Designing a minibinder against a bacterial ester cyclase

The target is a bacterial ester cyclase, possibly one domain of the full protein. Its site combines helices, loops and the edge of a strand, with a hydrophobic patch bordered by polar and charged side chains.

Target sequence: MKRNTAPLLSFCAFLIAIFSCNNPSRNSSSMESNKLTDFGKNYAHAWCSQKPDSVAAFFAERGSLTVNNGTPAVGRTAIAKVAESFMTAFPDMIVNMDSIATTSRGVEFHWTLTGTNTGSNGTGKMVRISGVEIWQLDENGLVKESKGSFDSNEYNRQLQYGVDN

Starting binder, 64 residues: MEVEEFSLEELARLYAEMIFAEIAGNEELKEKYLEIFRKYYEQGKLPPEFQEMYEEIQKAIEKQ

The predicted pose of the binder on its target:
Amino acid sequence: MKRNTAPLLSFCAFLIAIFSCNNPSRNSSSMESNKLTDFGKNYAHAWCSQKPDSVAAFFAERGSLTVNNGTPAVGRTAIAKVAESFMTAFPDMIVNMDSIATTSRGVEFHWTLTGTNTGSNGTGKMVRISGVEIWQLDENGLVKESKGSFDSNEYNRQLQYGVDN
Amino acid sequence: MEVEEFSLEELARLYAEMIFAEIAGNEELKEKYLEIFRKYYEQGKLPPEFQEMYEEIQKAIEKQ
Repeated sequence: MKRNTAPLLSFCAFLIAIFSCNNPSRNSSSMESNKLTDFGKNYAHAWCSQKPDSVAAFFAERGSLTVNNGTPAVGRTAIAKVAESFMTAFPDMIVNMDSIATTSRGVEFHWTLTGTNTGSNGTGKMVRISGVEIWQLDENGLVKESKGSFDSNEYNRQLQYGVDN
Repeated sequence: MEVEEFSLEELARLYAEMIFAEIAGNEELKEKYLEIFRKYYEQGKLPPEFQEMYEEIQKAIEKQ
């Protein structure tokens, strides 16, 4: 039995299979998933930045942001001003990415927002609201359209009574 | 009261405040801001980025 003379090619094939299991991020599908995850994390961090233009930069020049089928903010100037309104209302705002995935509807970005409504004419109450943005990306990977949704009745309740009431 | 002409930047802020009021369910404040945009639209003073959006809002209202 020639165990010590096993072909190096046979061992290399086994190592290649092991490396494929250990390094899925090297195939193009894994790189696309990592890019989307990084994009989503960076988008959420932009909402935490107190810099409204950082949020707008994720959108195409004529990109849109709509919340709960309401009036769309179209273009980076309008989107930056919406972000500024949130940042002013909630100076301590944190937005976390809960998940991100490509679906038949587009890219689903799931988020949780926390903040205290201490801005001008604020209620002083804490909110914790989860929701989704459904993105259509342009050919450059920027957000061409974002349709956001969350429970507006619960948001209003928390603005008045706080998270725990 | 002094009637001041809003700059492009100030209109963008007022538009965002209208959206923020809408998100918060403050329909009275939303309508107050919408009236400002209606006035500017009728005068041909709306920036291009708001003109299309206002026109779509008008169409939705007319179909109601």

All structures and outcomes here are computed, and none is measured in an assay. The binder begins with its first helix lying along the site and its third helix adding support. Each variant is made from, and compared with, the best design so far, called the working design.

1. What does E17S + I19L do in the first helix? Prediction: binding weakens. The binder's Glu17 hydrogen-bonds to target Ser85, while Ile19 rests against target Thr71, Ala73 and Val82. Serine has less reach and leucine branches differently, so either could spoil the fit, but the variant cannot be placed reliably.

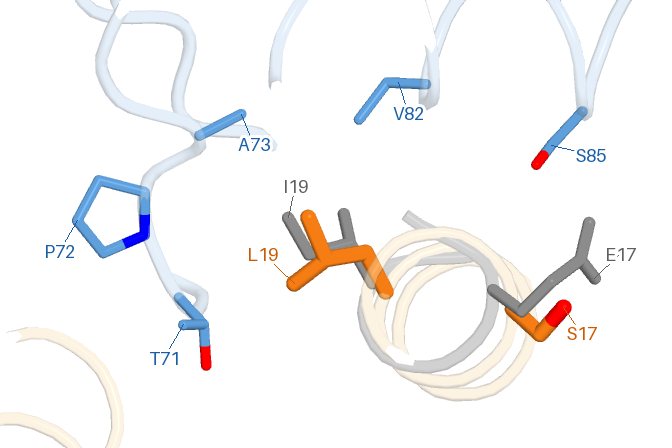
E17S and I19L near target Thr71, Val82 and Ser85, with old side chains gray, new ones orange and target residues blue. Each close-up shows one of several predicted models, with close polar atoms joined by dashes; the text goes by what most predictions agree on, which may be fewer bonds.

2. How does I19V + M53L fare? Prediction: the pair weakens binding. Valine shortens the binder side chain facing target Thr71, Ala73 and Val82, and leucine replaces a flexible third-helix methionine touching target Val74. Both remain hydrophobic, which suggests shape matters, though no dependable pose shows how.

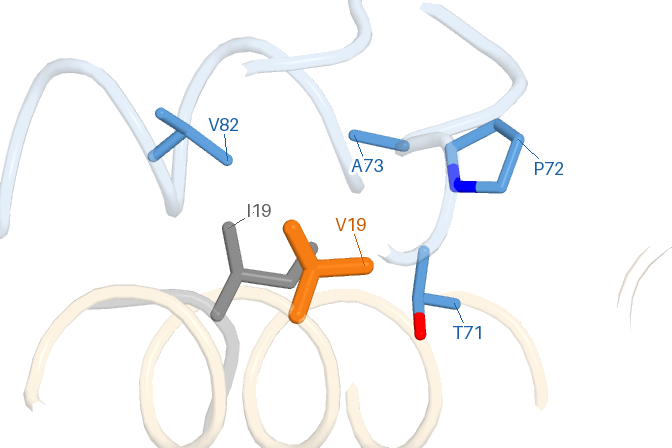
I19V beside target Thr71, Ala73 and Val82.

3. What follows from I23M + E49F? Prediction: weaker binding, with an uncertain pose. The binder's Ile23 sits among target Val67, Phe86 and Phe150, where floppy methionine may fit less snugly. Third-helix Glu49 only grazes target Thr77, so a phenylalanine there may have little to cover it.

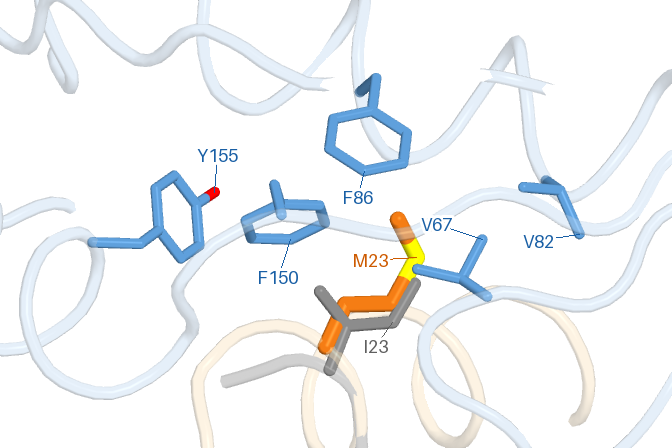
I23M among target Val67, Phe86 and Phe150.

4. What is the effect of Y15F + A16K? Prediction: binding weakens, and the model settles on no clear complex. Phenylalanine lacks the hydroxyl with which binder Tyr15 can hydrogen-bond to the backbone of target Pro72. Binder Ala16 lies against target Lys81 and Val82, where a lysine could bring crowding and charge repulsion.

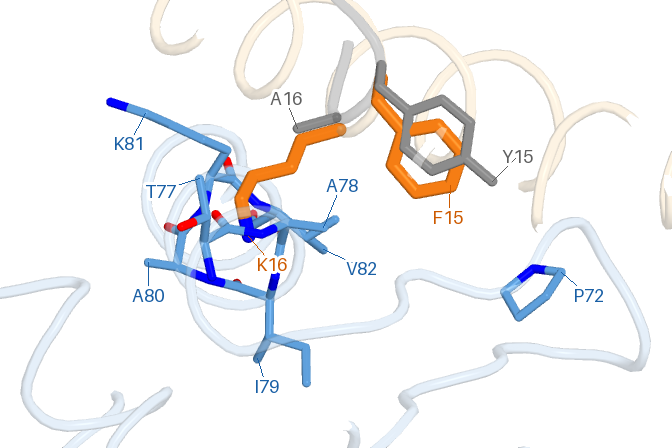
Y15F and A16K, laid onto the earlier pose, near target Pro72, Lys81 and Val82.

5. And A16H + I19Q? Prediction: these changes weaken binding. Both binder positions touch target Val82 through nonpolar side chains. Histidine adds bulk and glutamine a polar amide, plausibly poor matches for that surface, although their placement is unresolved.

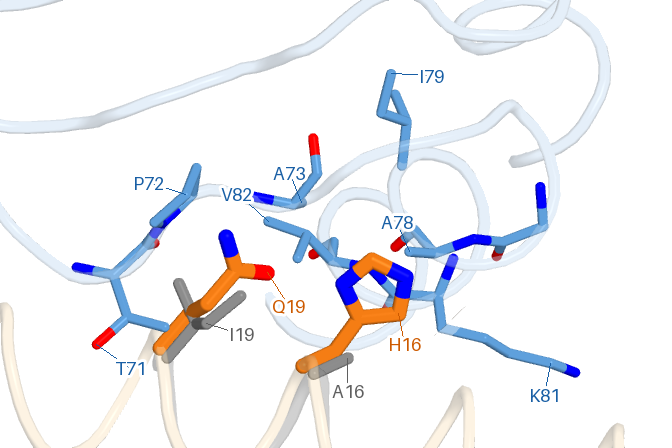
A16H and I19Q, laid onto the earlier pose, near target Thr71, Lys81 and Val82.

6. What does F50L + A60H do in the third helix? Prediction: binding strengthens greatly, and this becomes the working design. Neither binder position had a steady target contact. Leu50 still has none, but His60 reaches target Gly70 and Thr71. The pose shifts: binder Tyr15 leaves target Thr71 and Pro72 for Ala78 and Lys81, Ile19 loses target Ala73, and the backbone of Ile23 hydrogen-bonds to target Asn68. The histidine ring may brace the target loop, or leucine may resettle the binder's helices; their shares cannot be separated.

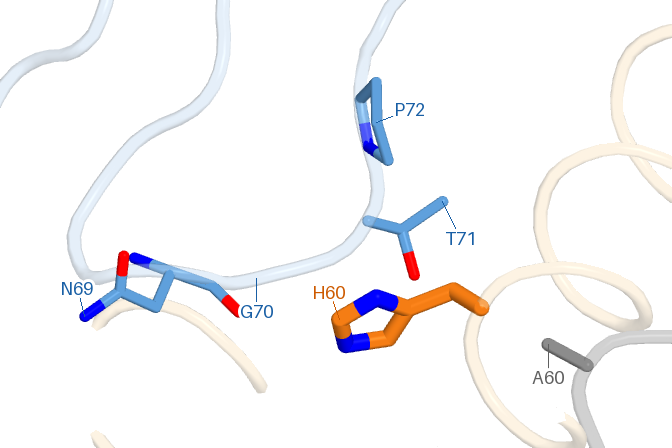
A60H beside target Asn69, Gly70, Thr71 and Pro72, with the old binder laid onto the new pose.

7. How does R13K + E56N compare? Prediction: binding is much weaker, with no trustworthy pose. The binder's Arg13 now just brushes target Glu84, and third-helix Glu56 lies against target Val74. Asparagine is shorter and less favorable in helices, but these modest contacts do not explain so large a loss.

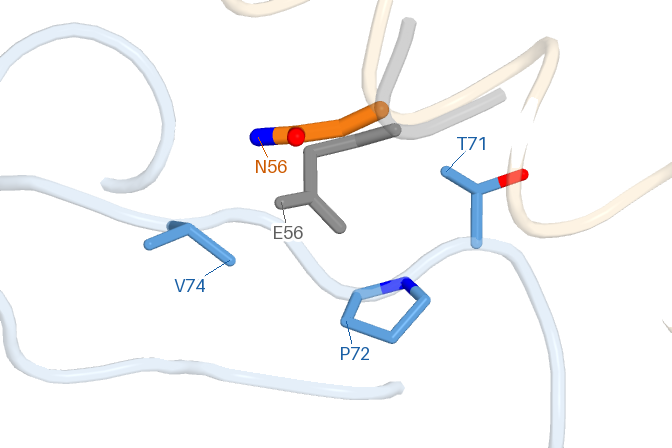
E56N near target Thr71, Pro72 and Val74.

8. What comes of A12S + K63S? Prediction: binding weakens. The binder's Ala12 nestles against target Lys81, which Ser12 scarcely reaches. Position 63 has no lasting target contact either way. The loosened contact may contribute, as may serine's lower preference for helices.

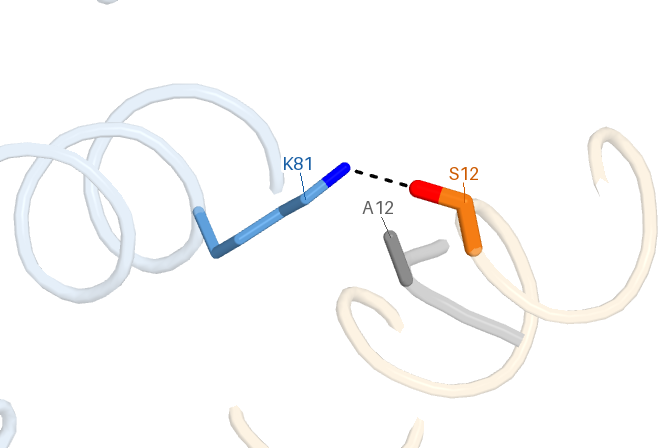
A12S next to target Lys81.

9. What about A12R + A24D? Prediction: binding weakens sharply, leaving the pose undetermined. Arginine puts positive charge on the binder next to target Lys81. Binder Ala24 touches target Tyr155 and hydrogen-bonds through its backbone to target Asn156, a close approach where aspartate's charge could be costly to bury.

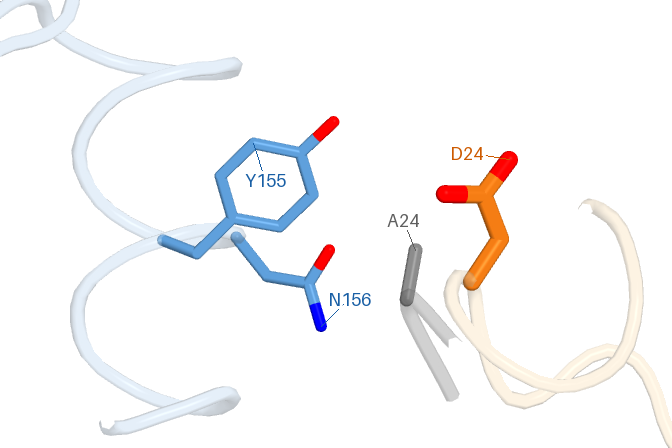
A24D near target Tyr155 and Asn156.

10. Where does I23T + A24D lead? Prediction: to far weaker binding and no reliable complex. Threonine makes binder position 23 smaller and more polar against target Val67, Phe86 and Phe150. Aspartate again replaces the alanine facing target Tyr155, so it is a suspect, though it is never tested alone.

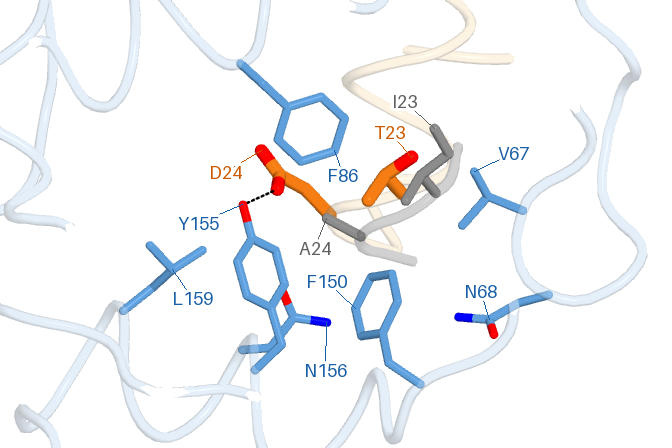
I23T and A24D near target Val67, Phe86, Phe150, Tyr155 and Asn156.

11. What happens with E22T + A24T? Prediction: a large weakening of binding. The binder's Glu22 lies along target Gly70 and Thr71, hydrogen-bonding to both the backbone and side chain of Thr71. The shorter Thr22 loses all of this, while Thr24 keeps alanine's contacts with target Tyr155 and Asn156. That points toward the lost glutamate, without proving it.

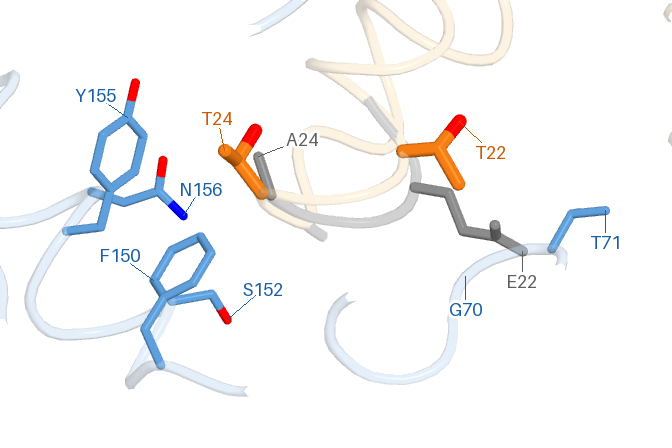
E22T and A24T near target Gly70, Thr71, Tyr155 and Asn156.

12. How does E5N + I23Q turn out? Prediction: it weakens binding greatly, and no pose is convincing. Glu5, in a binder loop, has no regular partner on the target. The likelier cause is glutamine's amide replacing Ile23 against the greasy surface of target Val67, Phe86 and Phe150.

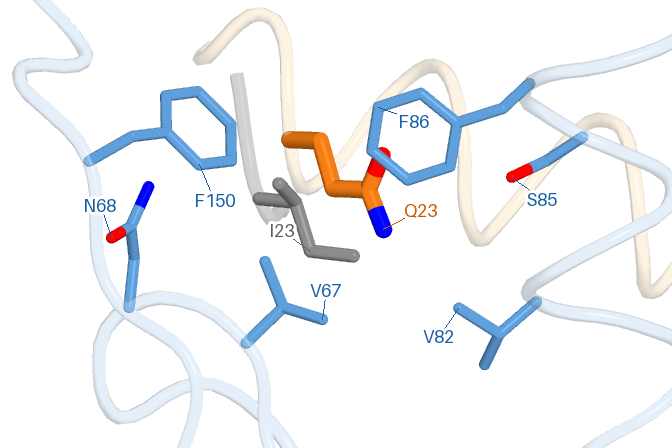
I23Q facing target Val67, Phe86 and Phe150.

13. What does F20H + K39M bring? Prediction: much weaker binding. The binder's Phe20 covers target Ser85, Phe86 and Ala89. His20 keeps the latter two and touches and hydrogen-bonds to target Tyr155, while second-helix position 39 stays clear of the target. The new bond may not repay putting a smaller, polar ring on a hydrophobic patch.

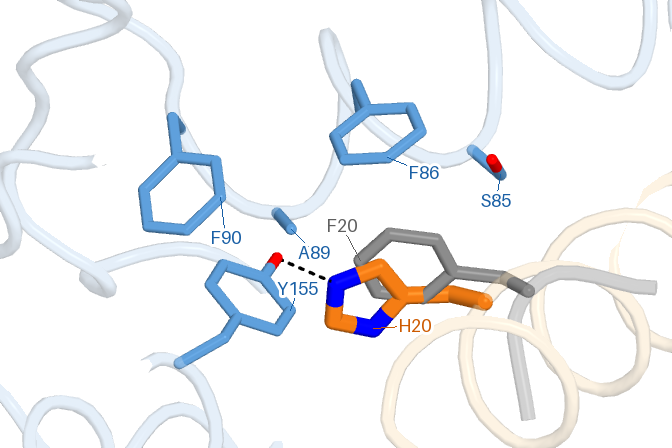
F20H near target Ser85, Phe86, Ala89 and Tyr155.

14. What if two third-helix glutamates shorten, in E49D + E52D? Prediction: binding weakens markedly. Binder Asp49 still touches target Thr77 but drops the hydrogen bond Glu49 makes, and Asp52 loses the salt bridge to target Arg62. Binder His60 gains target Pro72. Lost reach may matter, as may aspartate's poorer fit in a helix.

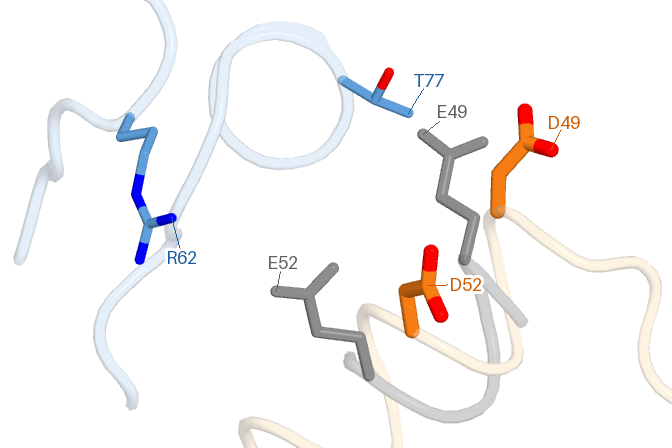
E49D and E52D near target Thr77 and Arg62.

15. How does the binder take F20V + E22H? Prediction: binding is far weaker, and its geometry is unclear. Valine offers target Ser85, Phe86 and Ala89 much less surface than phenylalanine does. Histidine probably cannot reproduce the hydrogen bonds from binder Glu22 to target Thr71.

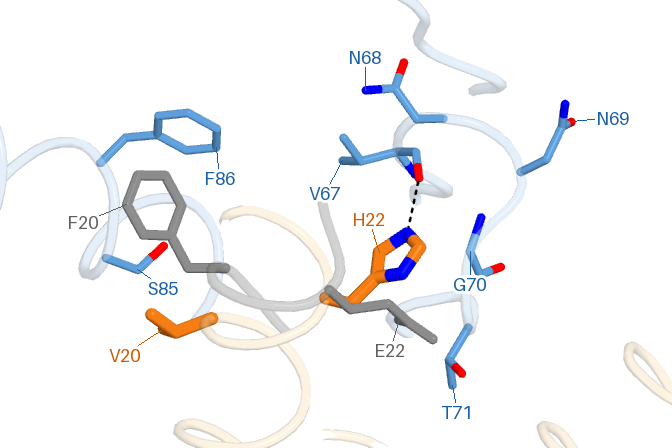
F20V and E22H near target Gly70, Thr71, Ser85 and Phe86.

16. What results from E52K + I57T? Prediction: the pair weakens binding greatly. Reversing the charge at binder position 52 removes the salt bridge with target Arg62 and may repel it. Thr57 still meets target Thr71, with less nonpolar surface than isoleucine. Binder Tyr15 also loses target Ala78 and Lys81, and Glu56 loses target Val74, suggesting a wider loosening.

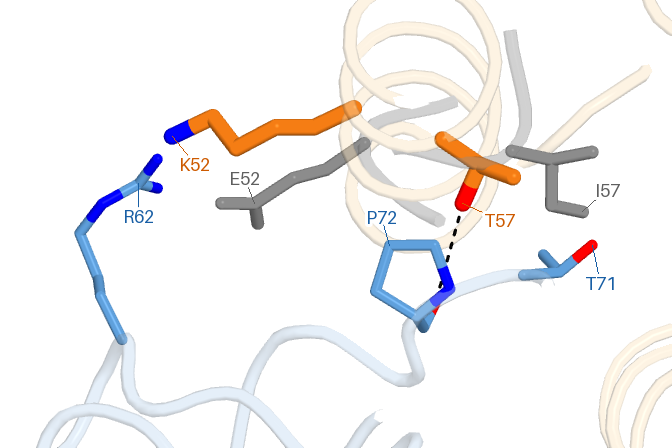
E52K and I57T near target Arg62, Thr71 and Pro72, with the old binder laid onto the new pose.

17. What does A12Q + E52W do? Prediction: binding weakens. Binder Gln12 hydrogen-bonds to target Lys81, and Trp52 trades the salt bridge with target Arg62 for contact with target Ala78. Binder residues 16 and 19 shift toward target Ser85. The new contacts look reasonable and do not clearly account for the result.

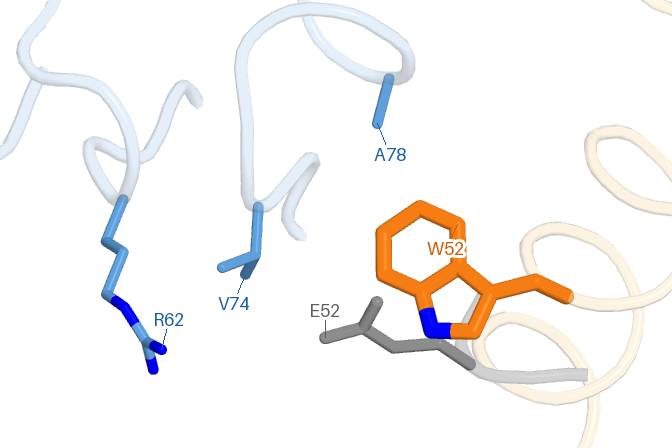
E52W near target Arg62, Val74 and Ala78.

18. And A12G + F20T? Prediction: a steep weakening of binding, with no settled pose. Glycine removes the binder methyl group touching target Lys81 and tends to loosen helices. Threonine removes the ring covering target Phe86 and Ala89, probably leaving that patch poorly filled.

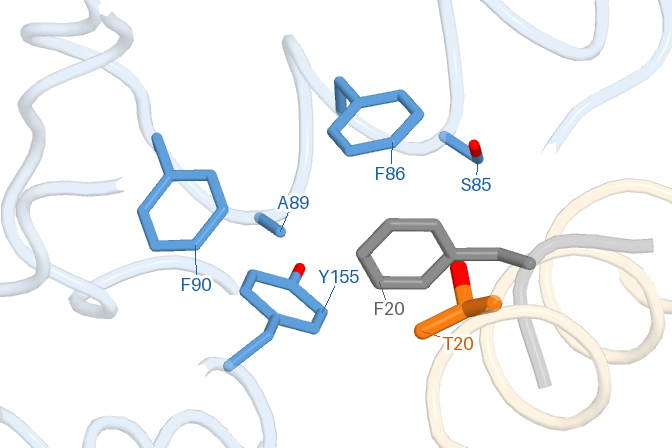
F20T near target Phe86, Ala89, Phe90 and Tyr155.

19. How does I19V + I57M fare? Prediction: binding strengthens, and the changes are carried forward. Binder Val19 keeps target Val82 and exchanges Thr71 for Ser85, while Met57 retains isoleucine's contact with target Thr71. Binder Ala16 moves from target Lys81 to Glu84 and Ser85, and the backbone of Ala12 hydrogen-bonds to Lys81. The salt bridge to target Arg62 goes. A smaller valine and a flexible methionine may fit well together, but weaker variants shift similarly, so the explanation is tentative. I19V also appears in variant 2 with another partner and background, so its effect may depend on context.

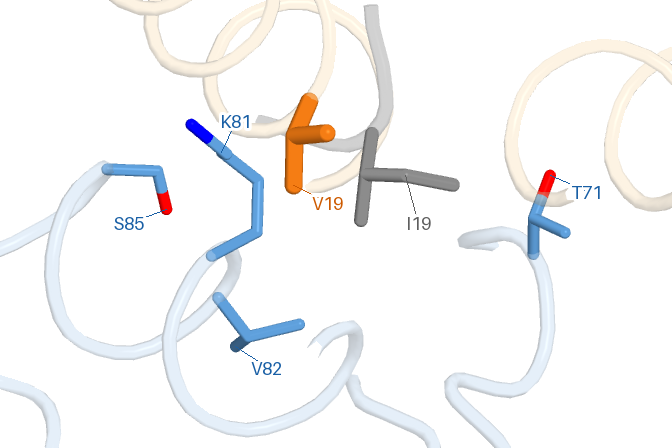
I19V near target Thr71, Lys81, Val82 and Ser85.

The best design overall carries I19V + F50L + I57M + A60H. It is predicted to bind far more strongly than the start, with a confidently modelled interface.

Final sequence: MEVEEFSLEELARLYAEMVFAEIAGNEELKEKYLEIFRKYYEQGKLPPELQEMYEEMQKHIEKQ

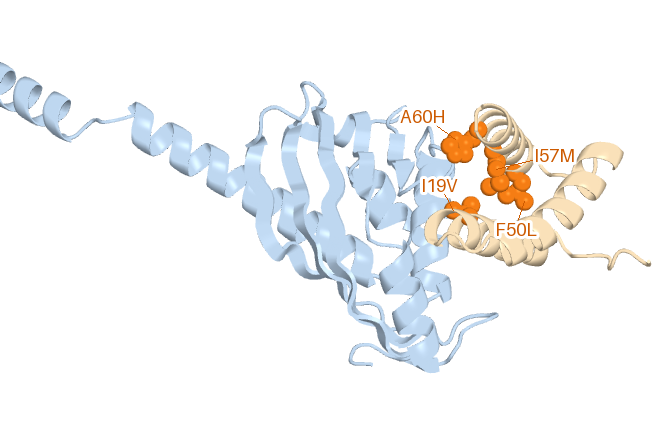
The final complex, with the target pale blue, the binder pale orange and side chains that differ from the start as orange spheres.

What does this target want from a binder? The predictions favor a hydrophobic center on the first helix: Phe20 over target Phe86, Ala89, Phe90 and Tyr155, Ile23 against target Val67, Phe86 and Phe150, and a branched nonpolar residue at 19 beside target Val82. They favor alanine at binder positions 12, 16 and 24, where the helix runs close to the target, and retain Tyr15 against target Lys81.

At the target loop from Asn69 to Pro72, the favored binder has Glu22 hydrogen-bonding to Thr71, Met57 touching that residue, and His60 lying along the loop and hydrogen-bonding to the backbone of Asn69. Leu50 accompanies them without a steady target contact.

The predictions disfavor smaller or polar residues at binder positions 20 and 23, replacing Glu22, bulk or charge at the three alanines, and shortening Glu49 and Glu52 together. Because every change comes paired with another, these preferences are inferences about each position.